Side-chain requirements of an antibody Fv designed against a Domibacillus DUF1871 protein

The target is a DUF1871 domain-containing protein from Domibacillus, modelled with this sequence: MNETAQLNFALADVLQAFDPYKAGEGFYETEMADAIFAVHQQEDAVQLAAEIRRIYEHSFDEPMPGGNPIKLAETLLVIKNNSSCSL

The starting binder is an antibody Fv with these heavy and light variable domains: VH: QVQLVQSGAEVKKPGASVKVSCKASGYTFTDFVIHWVRQAPGQGLEWMGYIVPESGETKYNEKFKGKATMTSDTSASTAYMELSSLRSDDTAVYYCARRDASSKRFFGYWGQGTTVTVSS VL: DIVMTQSPSTLSASVGDRVTITCKASQSVDDRLAWYQQKPGKAPKLLISDATTLQSGVPSRFSGSGSGTEFTLTISSLQPDDFATYFCQQLTNGTGTFGQGTKLEIK

This is the structural model for those sequences.
């Protein structure tokens, strides 16, 4: 598994526990893929949280419970940044 | 088991107001948005808007802005919709509805409906 | 706004018939369409989500098809319990629009 695939697996592992709409496991596959892409495009936790909210709200057509997922975004960026440091 | 139980039928005169309640049970009230839908006699269904109980955030169909006010009381697990300045064309059945947990956007749970009759 | 148009408005049929109800959207809604059944004095009941997904507890004689702008609800062998009004609903961009309904009556 190359470094990008290992990173994406680690990001997916964190995102799998994120269930803001109480939809259950397996209902967020598309959203998780888009969120992982957003992690690769964003450096700032506030902007990443807003993008993750936008991704999930597009699928559910309801405001995201809990608002902007800042803590999730911070966790995802730490994982990405730790991967960069090992290079 | 998720239930949405609405307040009883109301008969009102033009110019009055009415407040319909929707009491939720069988789930954590703040986890789901509550939608309101109306059905005029012999007519189809019409989406009115929603309230987010966690935050108080609302969204209204433009047709009902200024007519409907949606609120909630999280300690009572109850959503409310108030209709102001009632007219005869506000006569309808009003439903509260909630998304099914395993469906992303469609209404799997409905209240029994509250009939509001506006007559002089 | 997306306009949903159902046809027919009223359908007369007999027990055992195969019936088809059509819903047309004024622009593509992809597969973001649901079908509801409503009996007099009762709240709507969700039958089919996402154009084709049969909801739990709904008889297998109900099926949905279509995508984009044209959708159908089919009842393969009509039963007495199926006489009701049927509504389609699209939900995109946080707002829902219902079709005007199709009343299914006993012939």
């Amino acid at each position: 598994m190359n470094e990008t695939a290992q990173l994406n697996f680690a990001l997916a592992d964190v995102l799998q526990a994120f269930d803001p709409y109480k939809a259950g496991e397996g209902f967020y596959e598309t959203e998780m893929a888009d969120a992982i892409f957003a992690v690769h495009q964003q450096e700032d936790a506030v902007q990443l949280a807003a993008e993750i909210r936008r991704i999930y709200e597009h699928s559910f057509d309801e405001p995201m419970p809990g608002g902007n997922p800042i803590k999730l975004a911070e966790t995802l960026l730490v994982i990405k940044n730790n991967s960069s440091c090992s290079l | 088991q998720v239930q949405l139980v609405q307040s009883g039928a109301e008969v009102k005169k033009p110019g009055a107001s009415v407040k319909v309640s929707c009491k939720a049970s069988g789930y954590t009230f703040t986890d789901f948005v509550i939608h309101w839908v109306r059905q005029a006699p012999g007519q189809g269904l019409e989406w009115m808007g929603y309230i987010v109980p966690e935050s108080g955030e609302t969204k209204y169909n433009e047709k009902f802005k200024g007519k409907a006010t949606m609120t909630s009381d999280t300690s009572a697990s109850t959503a409310y919709m108030e209709l102001s300045s009632l007219r005869s064309d506000d006569t309808a059945v009003y439903y509260c509805a909630r998304r099914d947990a395993s469906s992303k956007r469609f209404f799997g749970y409905w209240g029994q409906g509250t009939t509001v009759t506006v007559s002089s | 706004d997306i306009v949903m148009t159902q046809s027919p408005s009223t359908l007369s049929a007999s027990v055992g018939d195969r019936v088809t109800i059509t819903c047309k959207a004024s622009q593509s809604v992809d597969d973001r369409l649901a079908w509801y059944q409503q009996k007099p004095g009762k709240a709507p009941k969700l039958l089919i989500s996402d154009a084709t997904t049969l909801q739990s507890g709904v008889p297998s004689r109900f099926s949905g098809s279509g995508s984009g702008t044209e959708f159908t609800l089919t009842i393969s062998s009509l039963q007495p319990d199926d006489f009701a009004t049927y509504f389609c609903q699209q939900l995109t961009n946080g707002t829902g629009t219902f079709g005007q309904g199709t009343k299914l009556e006993i012939k």

Binder residues carry the prefix HC (heavy chain) or LC (light chain), and residues without one belong to the target. Numbering runs sequentially along each chain and follows no antibody scheme. All structures and outcomes here are computed predictions, and none has been measured.

The site centres on target residues H58 to G66, which run from a helix into a loop, together with Y21, K22, F27 and E31. In the starting model, the acidic D61 pairs with HC R105 and LC R32 and hydrogen bonds to the CDR-L3 backbone, while its neighbour E62 engages HC R99 and HC H35. The aromatic Y21, F27 and F60 meet CDR-H3, K22 lies against CDR-H1, and P63 rests against CDR-H2. Each variant is compared with the parent sequence, meaning the best design up to that point.

1. HC K104Y, in CDR-H3, is predicted to bind more tightly than the starting design. The lysine forms a salt bridge with target E31, hydrogen bonds to the backbone of F27 and lies against F60. Tyrosine spreads across F27, E31, S59 and F60 and holds E31 through a hydrogen bond. Nearby, HC R105 settles against D61, while HC S102 eases away from F27. A ring that covers both phenylalanines and still offers the glutamate a hydroxyl appears to be worth more than the charge pair. The mutation is carried forward.

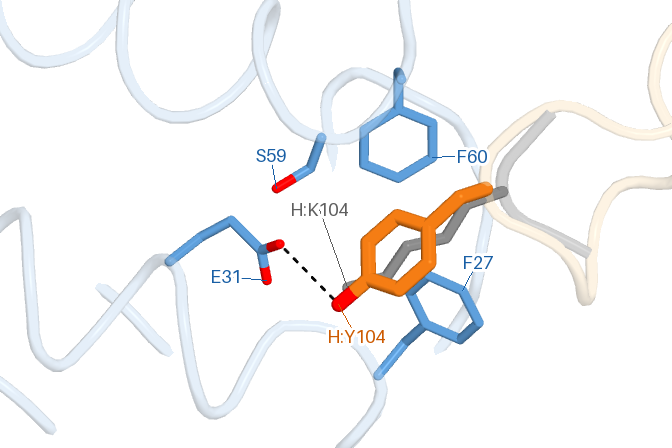
HC K104Y beside target F27, E31, S59 and F60, with the old side chain in gray, the new one in orange and target residues in blue. The close-ups each come from a single predicted structure, whose polar contacts are dashed; the text goes by what most predictions agree on, which may be fewer bonds.

2. With HC S102L, also in CDR-H3, predicted binding becomes weaker. Serine only grazes target F27, and leucine makes similarly marginal contact with A23 and F27. The larger hydrophobic group finds little to bury itself against, but the contacts do not clearly explain the loss. Serine stays.

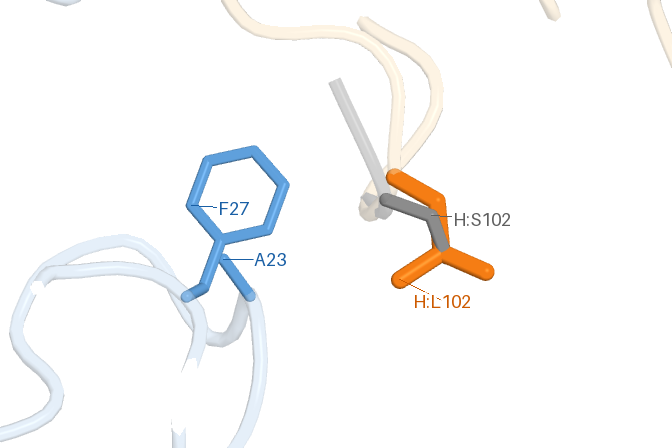
HC S102L with target A23 and F27.

3. The conservative CDR-H3 mutation HC R105K is predicted to bind more weakly than the parent sequence. Arginine combines a salt bridge to target D61 with hydrogen bonds to the backbone of H58 and S59. Lysine keeps the salt bridge and leans on F60 and D61, but makes neither backbone bond. LC R32 picks up the S59 backbone, and HC R99 loses its packing against E62. Charge alone seems insufficient, probably because a guanidinium group can serve the carboxylate and the end of the helix at once. Arginine is retained.

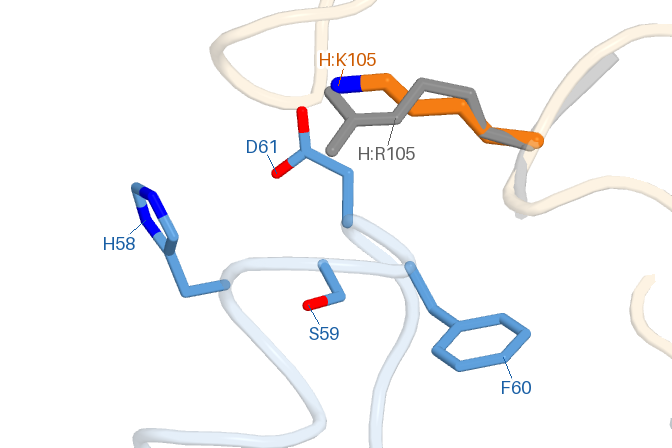
HC R105K alongside target H58, S59, F60 and D61.

4. In CDR-L3, LC G94I weakens predicted binding and is not kept. Glycine hydrogen bonds to target D61 through its backbone, whereas isoleucine merely rests against that residue. Farther away, HC Y104 loses its hold on E31 and HC E54 its bond to the G66 backbone, although HC V33 gains contact with P63. A branched side chain may crowd the polar site around D61 and shift the Fv on the target.

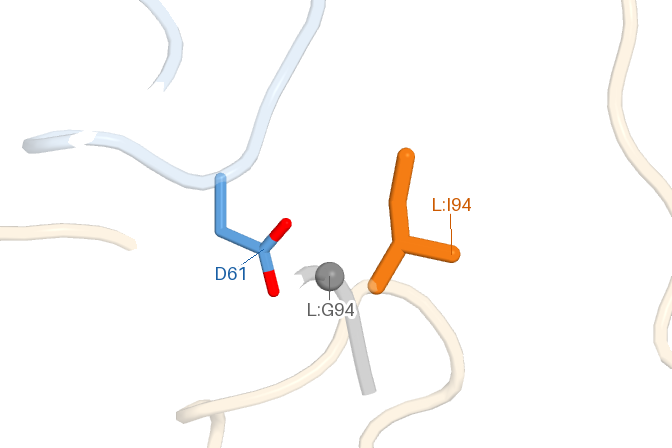
LC G94I next to target D61.

5. The HC Y104S variant is predicted to bind more weakly. Serine still reaches target F27 and F60, but gives up the tyrosine's contact with S59 and both its packing and its hydrogen bond with E31. HC R105 also sits less closely against D61. A hydroxyl on so short a side chain apparently cannot span this patch, and the parent sequence keeps tyrosine.

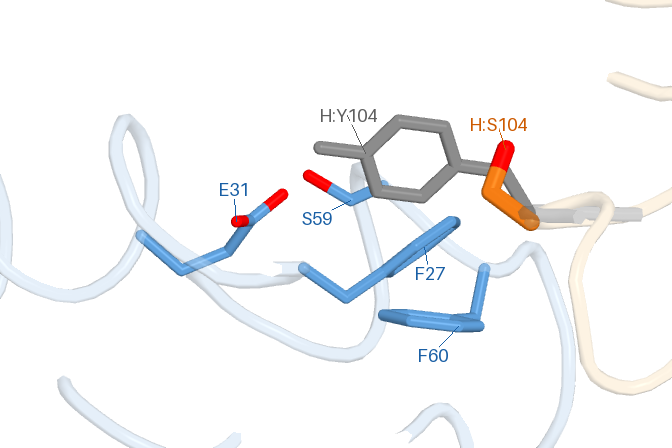
HC Y104S with target F27, E31, S59 and F60.

6. Much weaker binding is predicted for HC R105I. Isoleucine lies against target F60 and D61, but can form neither the arginine's salt bridge to D61 nor its bonds to the H58 and S59 backbone. LC R32 again takes up the S59 backbone without rescuing the variant. The penalty exceeds that of lysine, suggesting that the charge and the hydrogen bonding both contribute. The mutation is dropped.

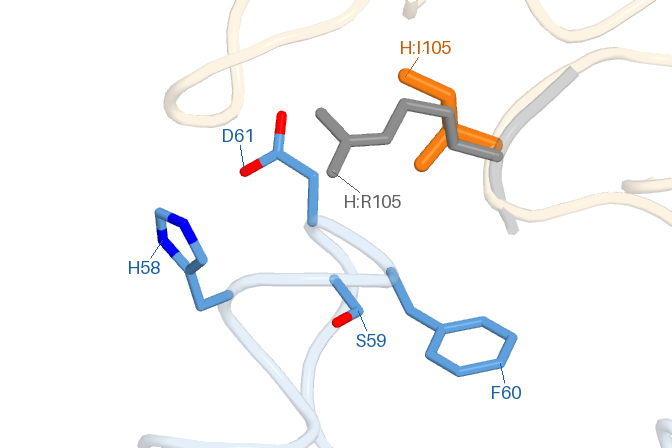
HC R105I near target H58, S59, F60 and D61.

7. HC R99L, near the start of CDR-H3, is predicted to bind far more weakly and is set aside. In the parent sequence, this arginine forms a salt bridge with target E62, hydrogen bonds to the Y21 backbone and lies along Y21, F60 and E62, thereby joining separate stretches of the target. The leucine variant cannot be placed on the target reliably, so its contacts are unknown. A shorter, uncharged side chain presumably cannot maintain the link.

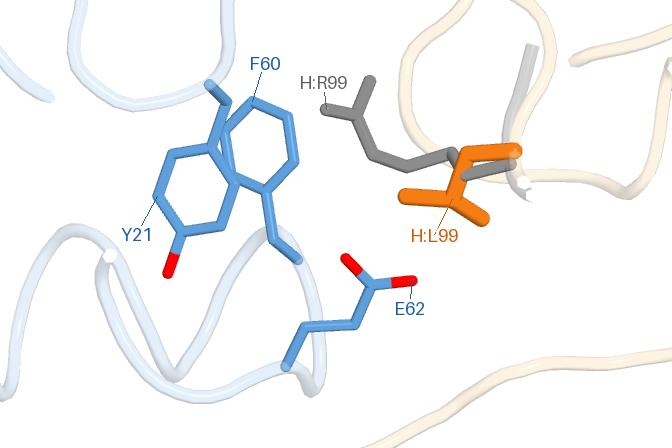
HC R99L laid onto the pose of the parent sequence, with target Y21, F60 and E62.

8. Introducing HC Y104Q gives a variant predicted to bind more weakly. Of the target surface that tyrosine covers (F27, E31, S59 and F60), glutamine retains only F60, and its amide makes no bond to E31. In CDR-H2, HC E54 releases the G66 backbone and HC E57 leaves P63, which HC V33 now touches. Length and polarity do not seem to substitute for a broad, rigid ring, and tyrosine remains.

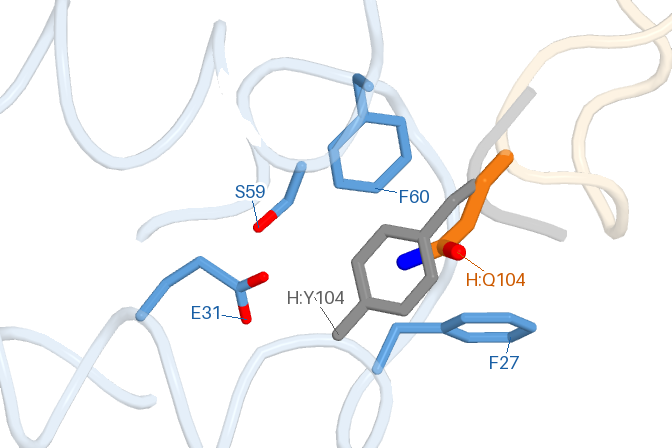
HC Y104Q among target F27, E31, S59 and F60.

9. The CDR-H1 mutation HC F32K causes a large fall in predicted binding strength. Phenylalanine rests against target K22, whereas the variant yields no dependable arrangement of the complex. Placing one lysine beside another could be repulsive, and the ring may also support the binder's own loops, but both ideas are conjecture. The parent sequence is unchanged.

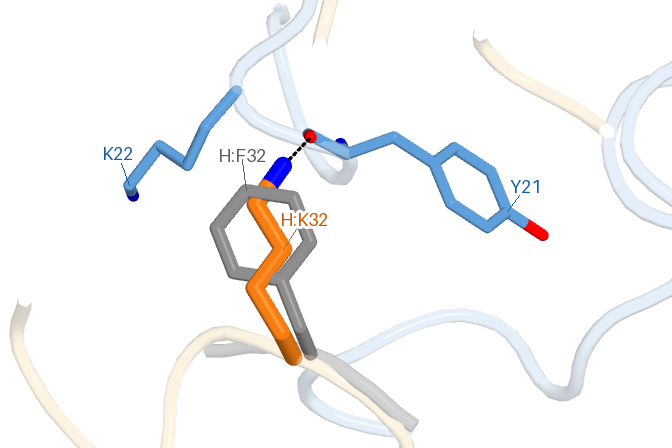
HC F32K with target Y21 and K22.

10. HC R99K is predicted to bind much more weakly, even though it preserves the charge. Lysine touches target E62 and hydrogen bonds to the backbone of F60 and D61, but lacks the arginine's salt bridge to E62 and all of its contact with Y21. HC A101 moves against A23, and HC Y104 loses packing with E31. The position seems to depend on the reach and flat, branched head of arginine, which is kept.

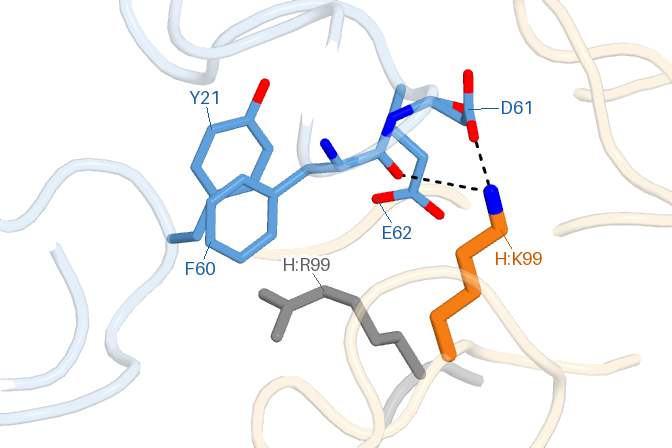
HC R99K beside target Y21, F60, D61 and E62.

11. For HC S102M, predicted binding is essentially unchanged. Methionine brushes target A23 and F27, where serine brushes F27 alone. Neither hydrophobic replacement at this position builds a substantial contact, and the contacts do not reveal why methionine is tolerated when leucine is not. Serine stays in the parent sequence.

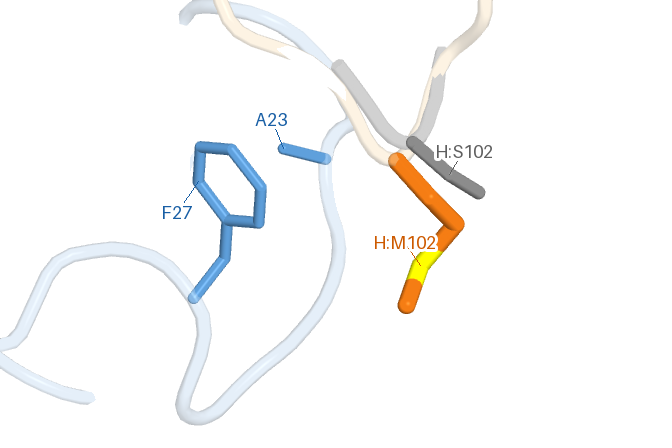
HC S102M near target A23 and F27.

12. HC S103V, the next position along CDR-H3, is predicted to bind more tightly. Both serine and valine make only glancing contact with target F27 and F60, and the one change elsewhere is that HC R99 packs less closely against E62. The contacts therefore do not explain the gain. A β-branched residue might steady the loop, although this is speculation. The mutation joins HC K104Y in the parent sequence.

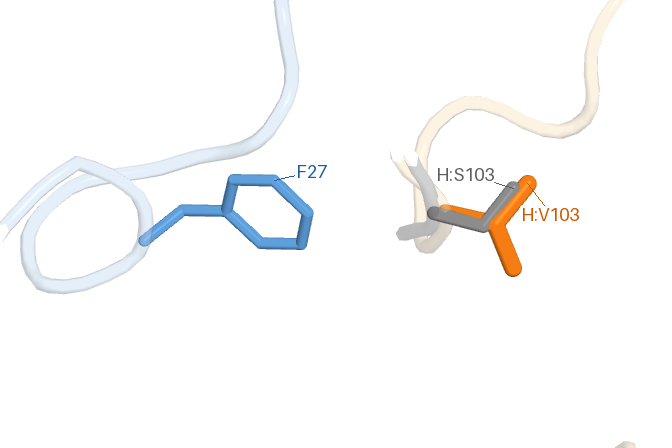
HC S103V with target F27.

13. HC Y104S, now made with HC V103 beside it, is again predicted to bind more weakly. Here serine meets only target F60, leaving F27, E31 and S59 without the tyrosine's cover. The same outcome in both backgrounds suggests that the neighbouring valine cannot stand in for the ring. Tyrosine is retained.

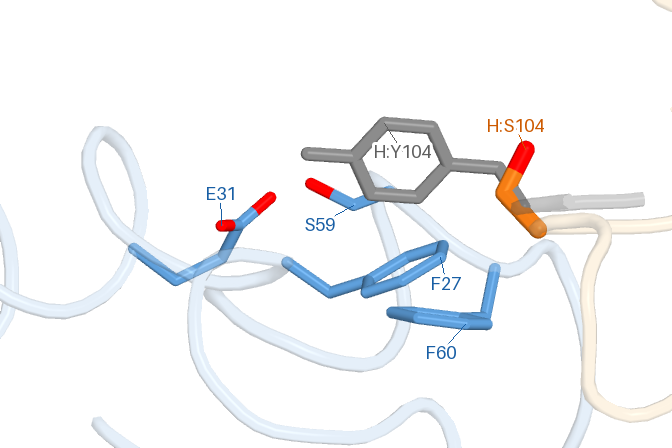
HC Y104S shown with target F27, E31, S59 and F60.

14. In CDR-L1, LC R32T leads to weaker predicted binding. Arginine hydrogen bonds to both the side chain and the backbone of target H58 and forms a salt bridge with D61, while threonine makes no lasting contact with the target. HC R105 gains a bond to the H58 backbone, which may soften the loss. Threonine is probably too short to bridge the gap and has no charge to offer D61. It is not adopted.

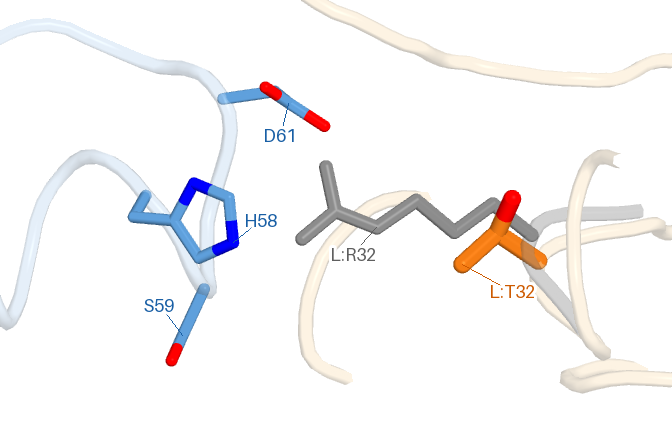
LC R32T alongside target H58, S59 and D61.

15. The CDR-H3 variant HC A101M is predicted to bind far more weakly. Alanine scarcely reaches target K22 and A23, whereas methionine presses against Y21, A23, F60 and E62. Much of that surface is occupied by HC R99 in the parent sequence. The arginine now loses Y21 entirely, along with its packing against F60, and instead lies against E62 and bonds to the F60 and D61 backbone, much as lysine does in HC R99K. Methionine thus appears to win its contacts by displacing a more valuable neighbour, and alanine is kept.

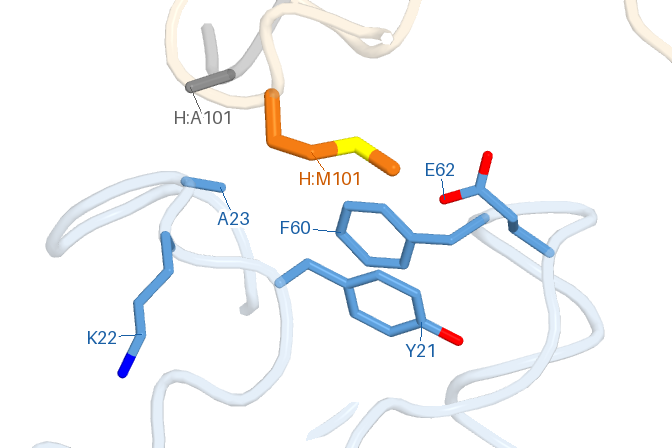
HC A101M among target Y21, K22, A23, F60 and E62.

16. With HC V52L, in CDR-H2, the Fv is predicted to bind more tightly. Valine touches target P63 alone, while leucine extends across P63 and P65. Around it, HC V33 gains contact with P63, HC E57 forms a salt bridge with R53, and HC R99 regains its packing against E62. Proline rings offer a nonpolar surface that the longer side chain probably fits better, which may also help to seat its neighbours. The mutation enters the parent sequence.

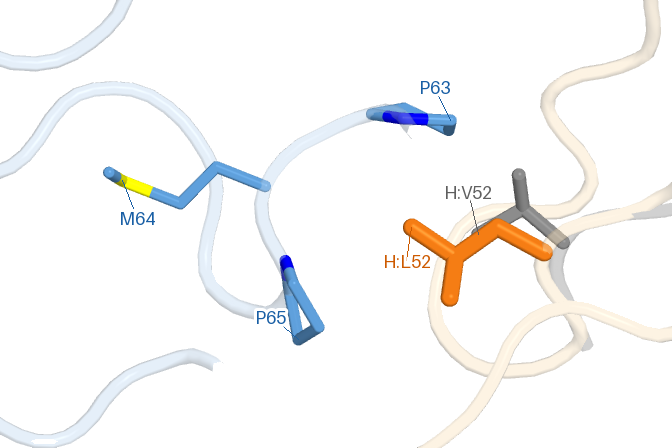
HC V52L beside target P63, M64 and P65.

17. HC R99S greatly weakens predicted binding. Serine hydrogen bonds to target E62, but forfeits the salt bridge, the bond to the Y21 backbone and the packing along Y21 and F60. HC A101 moves against Y21, A23 and F60, while HC Y104 loses E31 and S59. The loop seems to settle into the vacated space at the expense of contacts farther along it. Arginine remains.

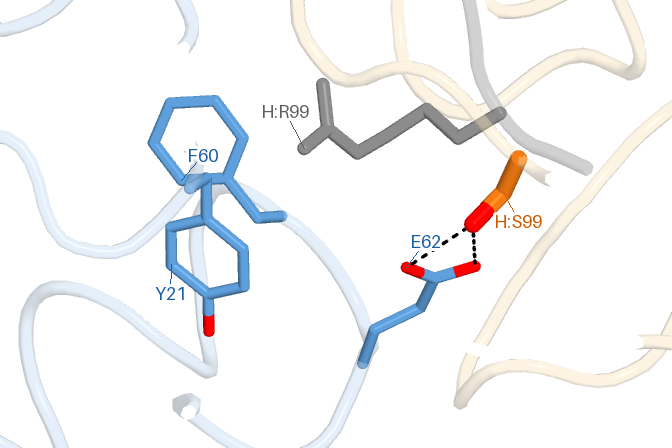
HC R99S with target Y21, F60 and E62.

The best design overall carries HC V52L/S103V/K104Y with an unchanged light chain. It is predicted to bind far more tightly than the starting Fv, and its interface is modelled with confidence.

Its sequence is: VH: QVQLVQSGAEVKKPGASVKVSCKASGYTFTDFVIHWVRQAPGQGLEWMGYILPESGETKYNEKFKGKATMTSDTSASTAYMELSSLRSDDTAVYYCARRDASVYRFFGYWGQGTTVTVSS VL: DIVMTQSPSTLSASVGDRVTITCKASQSVDDRLAWYQQKPGKAPKLLISDATTLQSGVPSRFSGSGSGTEFTLTISSLQPDDFATYFCQQLTNGTGTFGQGTKLEIK

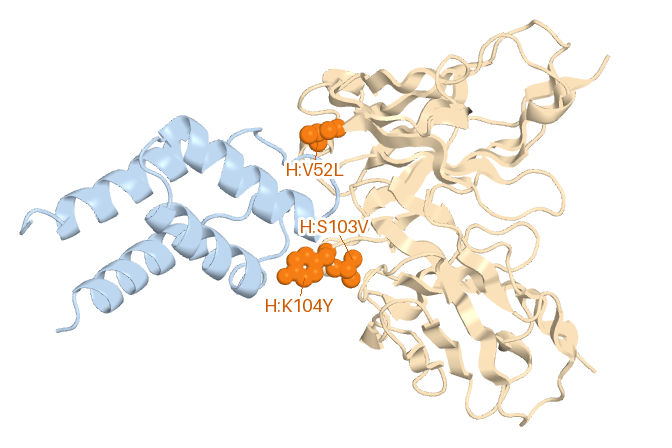
The whole final complex, with the target in pale blue, the binder in pale orange and the side chains of HC V52L/S103V/K104Y as orange spheres.

Taken together, the predictions favor a binder that meets target D61 and E62 with arginines able to hydrogen bond to nearby backbone as well. HC R99, which links E62 to Y21, is especially demanding, since leucine, lysine and serine all bring large losses. HC R105 and LC R32 tie D61 to the adjoining helix. Around this charged centre, the predictions favor tyrosine at HC 104 to cover F27 and F60 while bonding to E31, leucine at HC 52 to span P63 and P65, and phenylalanine over lysine at HC 32 beside K22. Valine is preferred to serine at HC 103, for reasons the contacts leave open.

The same predictions argue against treating lysine as equivalent to arginine, against replacing the HC 104 ring with a smaller polar group, and against adding bulk at HC A101 or LC G94, where small residues appear to leave room for the polar contacts around E62 and D61. Hydrophobic bulk at the peripheral HC 102 brings no benefit. On this target, a larger side chain seems most useful where it reaches free surface without disturbing the interactions already in place.